# Shaping a helical minibinder against a Sphingomonas STAS/SEC14 protein

The target is a STAS/SEC14 domain-containing protein from Sphingomonas, or possibly one domain of it: MLTFTPLSPRAIEVTAEGHFTAADVAPALDKLAATLDTTPQLDILADVRGSPSVSLSAIAEELKHLPLLIRLIRAIDRVAIVADAGWVRTASRIESALIPGVHYEVYERKDEAHARAWLLRETDRPRPD

The starting design is a 75-residue minibinder: EEEEEEDEEIIRIVKEPAEKKLKKLEKMEEEAGDDDDEEELQFYANIFLINTYFFLARLVRWRRRRREEEEEEEQ

Here is the predicted structure of the unmutated complex.
Amino acid sequence: MLTFTPLSPRAIEVTAEGHFTAADVAPALDKLAATLDTTPQLDILADVRGSPSVSLSAIAEELKHLPLLIRLIRAIDRVAIVADAGWVRTASRIESALIPGVHYEVYERKDEAHARAWLLRETDRPRPD
Amino acid sequence: EEEEEEDEEIIRIVKEPAEKKLKKLEKMEEEAGDDDDEEELQFYANIFLINTYFFLARLVRWRRRRREEEEEEEQ
Repeated sequence: MLTFTPLSPRAIEVTAEGHFTAADVAPALDKLAATLDTTPQLDILADVRGSPSVSLSAIAEELKHLPLLIRLIRAIDRVAIVADAGWVRTASRIESALIPGVHYEVYERKDEAHARAWLLRETDRPRPD
Repeated sequence: EEEEEEDEEIIRIVKEPAEKKLKKLEKMEEEAGDDDDEEELQFYANIFLINTYFFLARLVRWRRRRREEEEEEEQ
């Protein structure tokens, strides 16, 4: 299940749980396009619950929408990923330092409150001390 | 106009290799028989999606930065 929740005019929460198919991805991409129509810069909180899985059909569906993904990439400023321990290793393979202009942070579940504060720009410190 | 041409080039660079990899994973799925094989396939599918996404993001952001540098040099 893939759920989009507005957090602010420039921030969305994306919750990922369970198994995704092309039928789950297509409506999510429509919501993403609508969001990008209303804001030039987008911050994303990705709440990854458990160990979500993706079908090959969902991947094929995303490849049909590369122009939209390019729009997203140009708009992204901050991305906070909150994951459970079982998925943290996968999230840690993200090469955020190699993407110019994107501020990317991975958080464990216990640090979710800080991730939200950073994403909503209540603090400029991406990590708790 | 220039962004549309960059977007089309970026799409061409990313899409064909990604579709080739996807076909390879589909063949692995047809050959998978056990729960352990399915878990391994799912791990590869997740890594493939993530790596493709970051490859796309690097191309998009890298091309934008280079264009801005060229404009500054022309002033």

The site is a largely hydrophobic surface. Target helices contribute Leu56, Ile59, Leu63, Leu66, Leu69, Ile70, Ile73 and Leu98, along with charged Glu62 and Arg74, while loops add Val54, Ile99 and Pro100. The binder meets it with two helices.

All structures and outcomes here are model predictions, and experiments might show something different. Each round starts from the best design so far, and the substituted residues are always the binder's.

## Round 1: Val60→Tyr

Val60, on the binder's second helix, rests against target Ile70, Ile73 and Arg74. Replacing it with tyrosine is predicted to be damaging, so valine stays. The variant cannot be placed reliably on the target, possibly because the ring is too bulky for this spot.

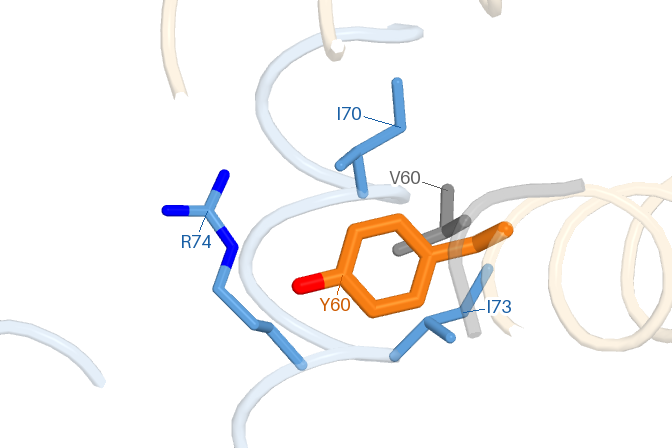
Val60→Tyr beside target Ile70, Ile73 and Arg74, with the old side chain gray, the new one orange and target residues blue. These views use one predicted model apiece and draw its polar contacts as dashes; the discussion ignores those that don't recur across predictions.

## Round 2: Ile10→Val, Glu26→Lys, Leu56→Ala

On the first helix, Ile10 touches target Ile70 and Glu26 touches target Leu56. The binder's own Leu56, on the second helix, meets target Leu69, Ile70 and Ile73. The variant is inferior by the score and is dropped. Its binding geometry is uncertain. Shortening two hydrophobic side chains may leave Ile70 poorly covered, though the charge reversal could also contribute.

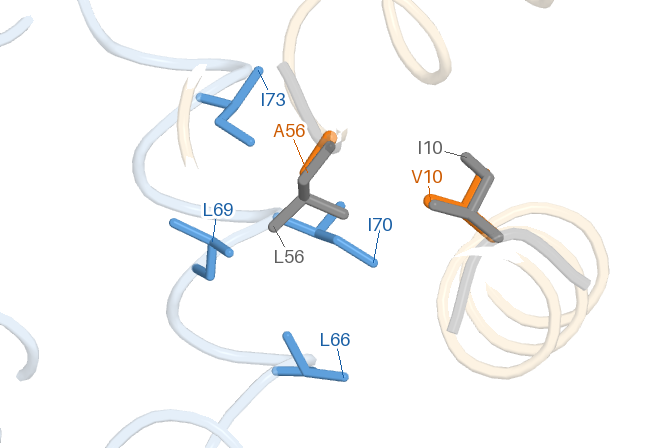
Leu56→Ala and Ile10→Val with target Leu66, Leu69, Ile70 and Ile73.

## Round 3: Ala18→Val, Glu26→Asp

Ala18 lies against target Leu63, and Glu26 against target Leu56. The pair brings a predicted loss and is discarded. No dependable complex emerges. Branched valine might crowd Leu63, and both replacements suit a helix less well than the originals.

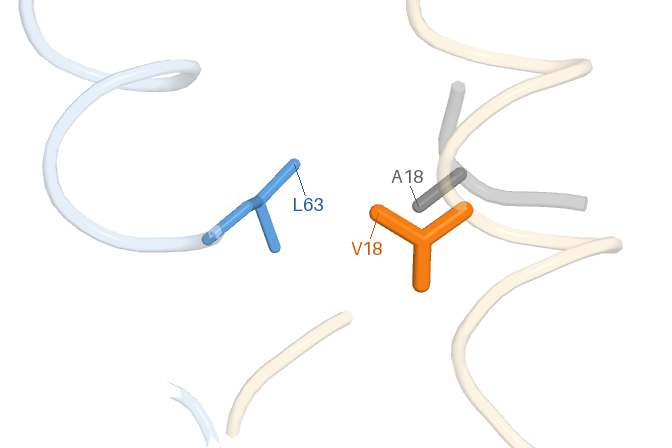
Ala18→Val beside target Leu63.

## Round 4: Asp7→Asn, Glu26→Gln

Asp7 touches target Ile70 and forms a salt bridge with target Arg74, while Glu26 borders target Leu56. Turning both acids into amides is predicted to be tolerated, but without a gain the starting design stays.

Both packing contacts survive. Asn7 hydrogen-bonds to Arg74, and binder Glu6 takes up a salt bridge with it, which may compensate for the missing charge.

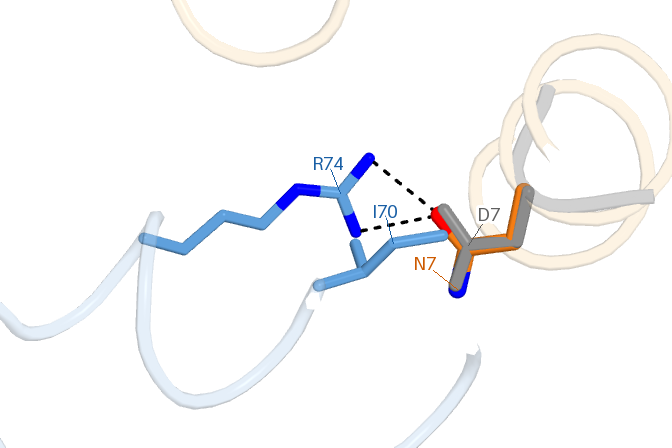
Asp7→Asn with target Ile70 and Arg74.

## Round 5: Ile11→Phe, Phe54→Tyr, Val60→Trp

Ile11 contacts target Leu66, Pro67 and Ile70. Phe54 meets target Ile94, Ile99 and Tyr104, and Val60 sits by target Ile70, Ile73 and Arg74. The predicted loss is large, and the set is rejected. The binder's placement becomes unreliable. Every side chain grows, so crowding is plausible, and tryptophan at 60 echoes the trouble with tyrosine there.

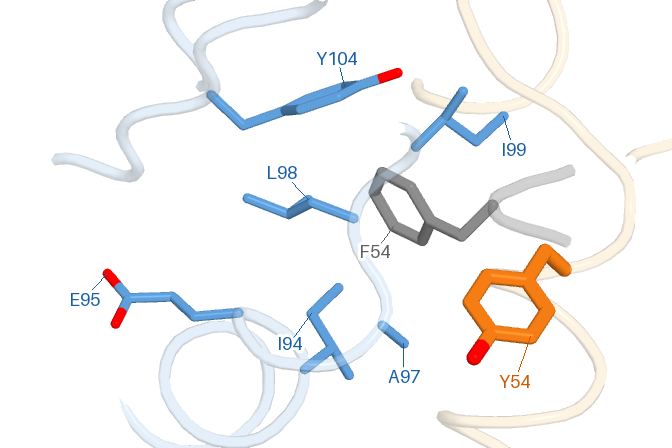
Phe54→Tyr among target residues including Ile94, Ile99 and Tyr104.

## Round 6: Glu6→Ala, Asp7→Leu, Leu25→Tyr

Glu6 only grazes target Arg74, Asp7 pairs with it, and Leu25 leans on target Leu56. This combination is far inferior by the score and is not kept. There is no trustworthy structure to inspect. Removing both acids may leave Arg74 without a partner, although the ring at 25 could share the blame.

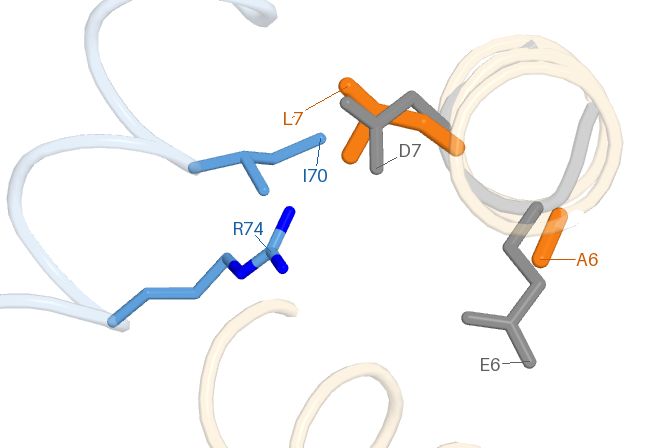
Asp7→Leu and Glu6→Ala near target Ile70 and Arg74.

## Round 7: Asp7→Ile, Arg58→Ser, Arg61→Asp

Asp7 pairs with target Arg74, and Arg58 touches target Leu98. Arg61 hydrogen-bonds to the backbone of target Ile73 and Ile76 and lies against Ile73, Ile99 and Pro100. Together the substitutions are predicted to be severely damaging, so the starting design remains. The binding mode is unresolved, and with several interactions disturbed at once, no single substitution can be blamed.

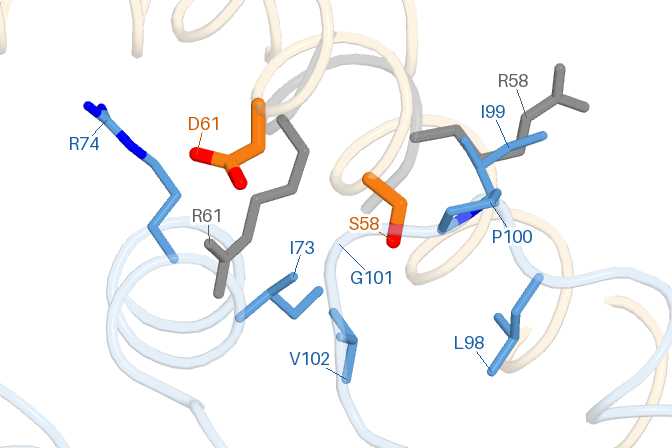
Arg61→Asp and Arg58→Ser near target Ile73, Leu98, Ile99 and Pro100.

## Round 8: Leu49→His

Leu49, on the second helix, contacts target Val54 and Ile59. Histidine is predicted to be advantageous, and this variant becomes the best design so far.

His49 keeps both contacts and also reaches target Glu62, forming a hydrogen bond. The gain belongs to this substitution alone. The likely reason is that imidazole offers both a flat face for hydrophobic neighbours and a donor for the carboxylate.

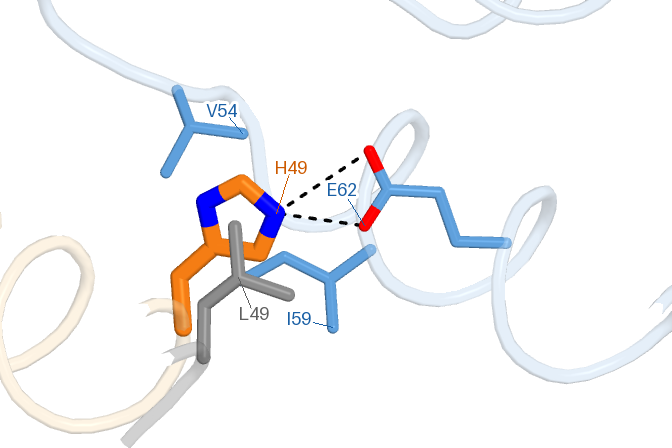
Leu49→His with target Val54, Ile59 and Glu62.

## Round 9: Glu6→Tyr, Ile11→Phe

Glu6 brushes target Arg74, while Ile11 spans target Leu66, Pro67 and Ile70. The result is inferior by the score, and neither substitution is kept.

Tyr6 remains marginal, Phe11 holds only Leu66, and binder Arg58 loses a hydrogen bond to the backbone of target Leu98. Position 11 seems to accommodate a rigid ring poorly.

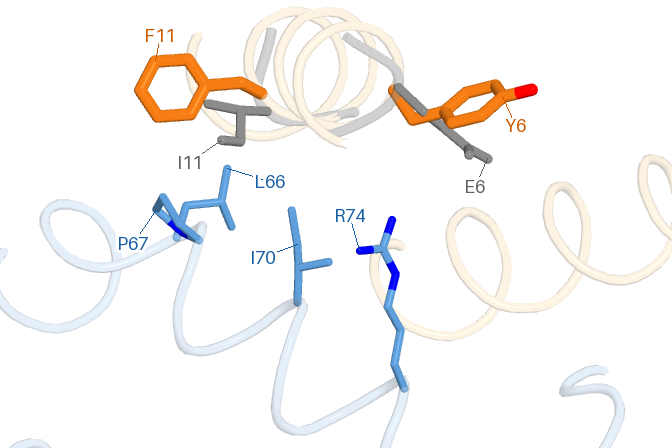
Ile11→Phe and Glu6→Tyr with target Leu66, Pro67, Ile70 and Arg74.

## Round 10: Asp7→Trp, Asn46→Met

Asp7 engages target Ile70 and Arg74. Asn46, on the second helix, hydrogen-bonds to the backbone of target Pro52 and Val54. The pair is predicted to be about neutral and is not adopted.

Trp7 lies against Ile70 and Arg74, and Met46 against target Ser53, Val54 and Trp87. Binder Ile10 and Lys15 lose contacts, and Gln42 loses a hydrogen bond. New packing may roughly offset these losses and the missing polar bonds.

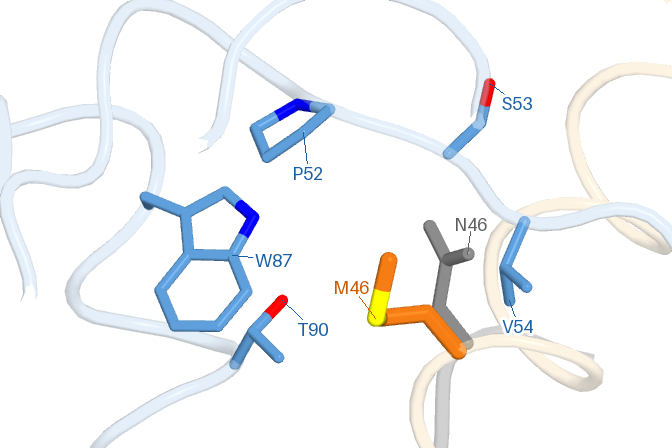
Asn46→Met with target Pro52, Ser53, Val54, Trp87 and Thr90.

## Round 11: Glu3→Thr, Phe48→Leu, Phe54→His

Glu3 scarcely reaches target Arg74. Phe48 touches target Ile59, and Phe54 meets target Ile94, Ile99 and Tyr104. The set yields a predicted gain, and all three are carried forward.

Thr3 stays peripheral, Leu48 keeps Ile59, and His54 trades the old partners for target Ala97. Binder Leu56 gains contact with target Ile70. Smaller side chains may let the helix settle better, but the contacts do not clearly explain the gain.

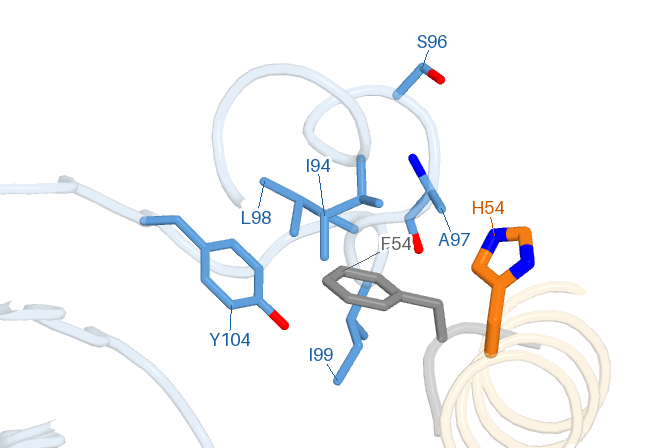
Phe54→His with target Ile94, Ala97, Leu98, Ile99 and Tyr104.

## Round 12: Tyr53→Trp, Arg61→Asp

Tyr53 hydrogen-bonds to target Glu62 and touches target Leu69. Arg61 now bonds to the backbone of target Ile73 and Pro100 and lies against Ile99 and Pro100. Superior by the score, the variant becomes the best design so far.

Trp53 keeps the Glu62 bond and extends its packing to target Leu72 and Ile73, while Asp61 retains only Pro100. The broader indole may drive the gain, though it is not tested alone. Asp61, part of the loss in round 7, is evidently acceptable in this setting.

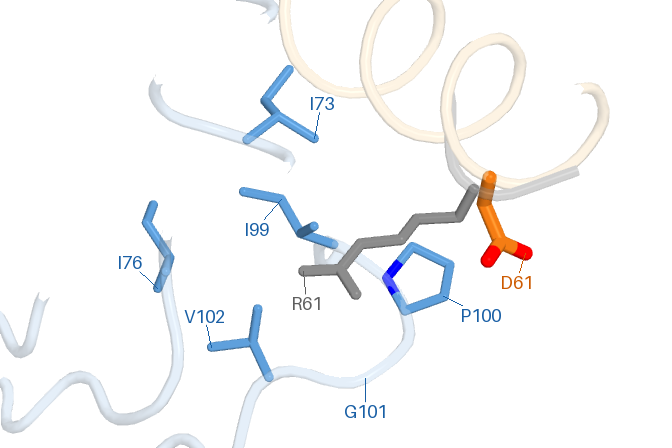
Arg61→Asp near target Ile73, Ile76, Ile99 and Pro100.

## Round 13: Glu19→Leu, Trp53→Gln

Glu19, on the first helix, skims target Leu63. Trp53 bonds to target Glu62 and covers Leu69, Leu72 and Ile73. The score hardly moves, and the best design so far stands.

Gln53 gives up nearly all those contacts, but Leu19 settles on Leu63 and binder Lys15 bonds to its backbone. One patch may compensate for the other, which suggests that tryptophan is not indispensable.

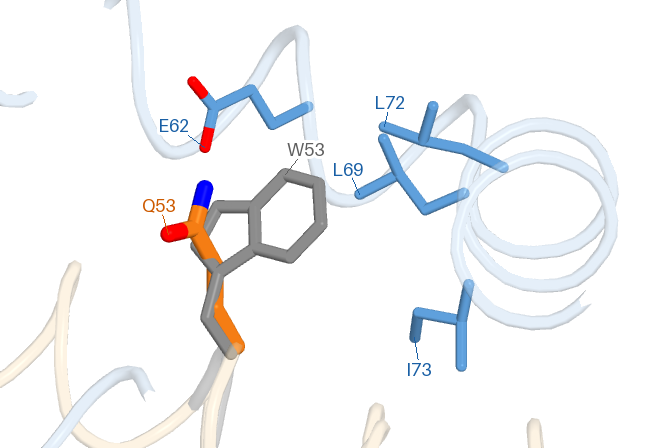
Trp53→Gln with target Glu62, Leu69, Leu72 and Ile73.

## Round 14: Leu22→Gln, Leu48→Ile, Ala57→Ser

Leu22 nestles among target Leu56, Ile59 and Ala60. Leu48 also meets Ile59, and Ala57 faces target Ile73 and Ile99. A large predicted loss follows, and the set is discarded.

Gln22 keeps only Leu56, Ile48 nearly leaves Ile59, and Ser57 loses Ile73. Uncovering Ile59 from both helices while putting polar groups against hydrophobic surface probably accounts for the cost.

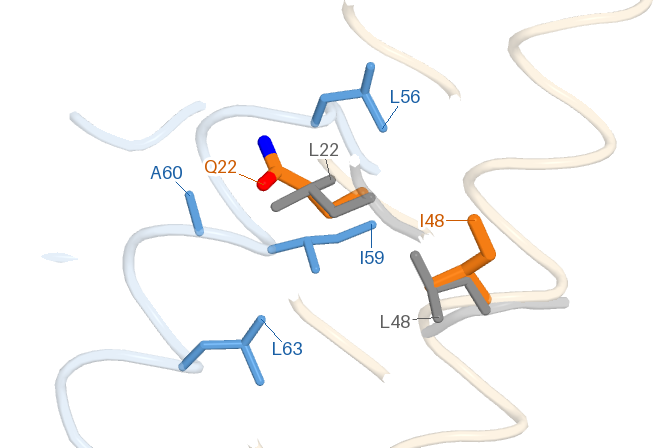
Leu22→Gln and Leu48→Ile with target Leu56, Ile59, Ala60 and Leu63.

## Round 15: Thr3→Glu, Leu48→Tyr

Thr3 sits at the fringe of target Arg74, and Leu48 rests on target Ile59. The pair is predicted to be damaging and is set aside.

Both positions keep their partners, and some contacts appear elsewhere, so the contacts do not explain the loss. This round does partly reverse round 11, hinting that threonine at 3, leucine at 48 or both are helpful.

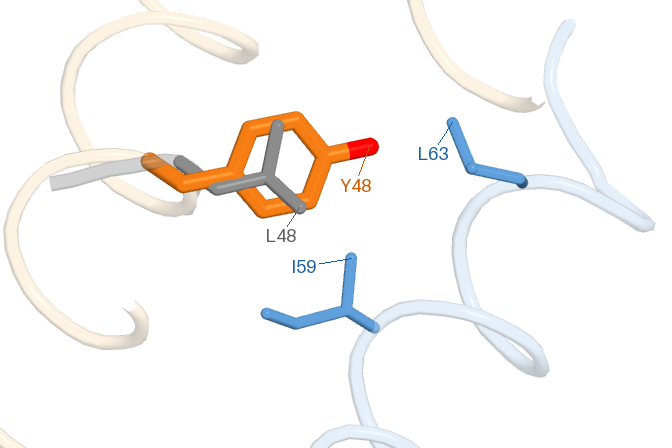
Leu48→Tyr beside target Ile59 and Leu63.

## Round 16: Asp7→Ala, Leu22→Phe

Asp7 holds target Arg74 and touches Ile70, while Leu22 contacts target Leu56, Ile59 and Ala60. By the score the variant is inferior, so both originals stay.

Ala7 keeps Ile70 but loses Arg74, which binder Glu6 and the Thr3 backbone engage instead. Phe22 has the same partners as leucine. Either the replacement bonds are less effective or the ring fits less well.

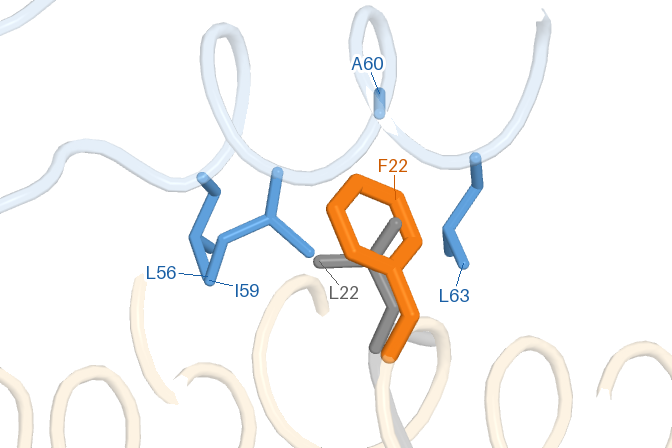
Leu22→Phe with target Leu56, Ile59, Ala60 and Leu63.

## Round 17: Leu25→Val

Leu25, on the first helix, lies against target Leu56. Valine produces a predicted loss, and leucine is retained.

Val25 still touches Leu56, but binder Glu29 no longer does. The shorter side chain, which also favors helices less, may loosen this end of the interface.

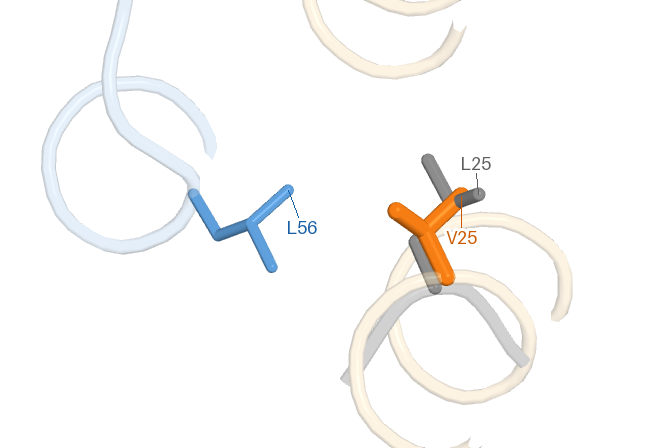
Leu25→Val beside target Leu56.

## Round 18: Glu1→Ser, Ile11→Val

Glu1, at the binder's N-terminus, has no lasting target contact. Ile11 meets target Leu66, Pro67 and Ile70. The pair is predicted to be advantageous and is carried forward.

Ser1 stays clear of the target. Val11 keeps Leu66 and Pro67 but releases Ile70, and binder Val14 now reaches Leu66. A smaller residue may let the helix sit closer, consistent with the losses involving Phe11, although Ser1 could contribute too.

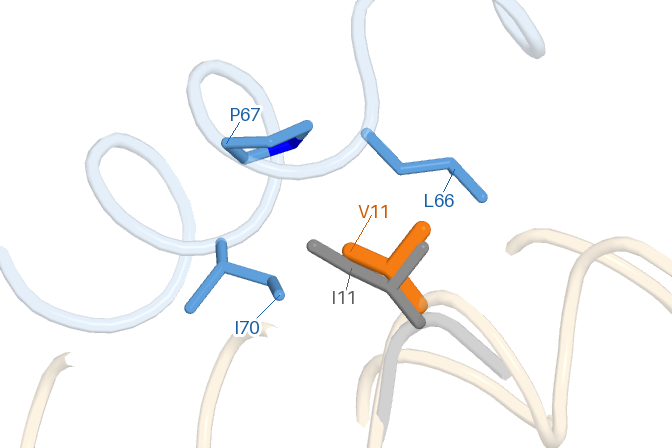
Ile11→Val with target Leu66, Pro67 and Ile70.

## Round 19: Asp7→Thr, Lys23→Arg, Leu59→Asn

Asp7 contacts target Ile70 and Arg74, whereas binder Lys23 and Leu59 have no stable partners on the target. The set is predicted to be tolerated, with no gain, and is not adopted.

Thr7 touches target Pro67 and hydrogen-bonds to Arg74, and Glu6 supplies a salt bridge. Arg23 and Asn59 stay off the interface. As in round 4, a neutral polar residue with an acid nearby seems sufficient.

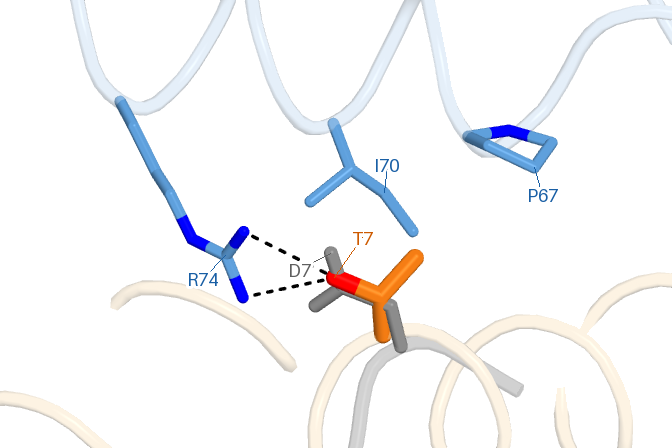
Asp7→Thr with target Pro67, Ile70 and Arg74.

## The resulting design

The best design overall comes from round 18: SETEEEDEEIVRIVKEPAEKKLKKLEKMEEEAGDDDDEEELQFYANILHINTWHFLARLVDWRRRRREEEEEEEQ

It carries Glu1→Ser, Glu3→Thr, Ile11→Val, Phe48→Leu, Leu49→His, Tyr53→Trp, Phe54→His and Arg61→Asp. It is far superior to the start by the score, and its interface is predicted with confidence.

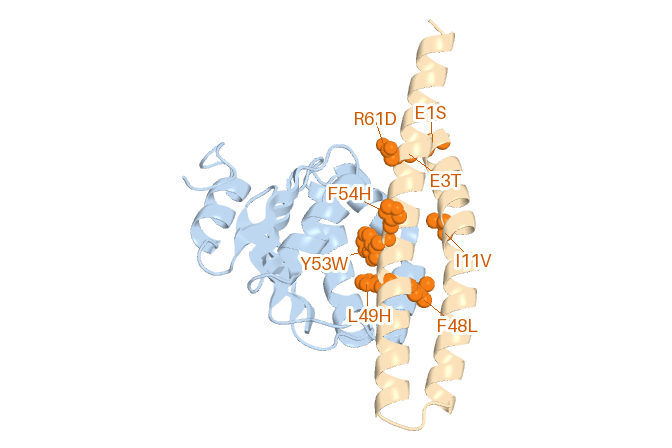
The final complex, with the target pale blue, the binder pale orange and side chains that differ from the start as orange spheres.

## What this target wants from a binder

The predictions favor modestly sized aliphatic side chains over most of the hydrophobic surface. Binder Leu22, Leu25 and Leu48 cover target Leu56 and Ile59, while Val11, Val14 and Ala18 meet target Leu63, Leu66 and Pro67. Ile10, Leu56, Ala57 and Val60 of the binder surround target Ile70 and Ile73.

Near target Glu62, they favor rings that both pack and donate a hydrogen bond. His49 has the clearest support, and Trp53 is useful but apparently replaceable. Target Arg74 is best given a partner at binder position 7. Aspartate serves, while asparagine, threonine and tryptophan also keep contact in tolerated variants. Binder Arg67 lies close to Arg74, a possible repulsion that remains untested.

The predictions argue against an aromatic ring at binder position 60 and against shortening Leu25. With less certainty, because these substitutions come in combinations, they also disfavor phenylalanine at 11, polar residues at 22 and 57, alanine at 56, and aliphatic residues at 7.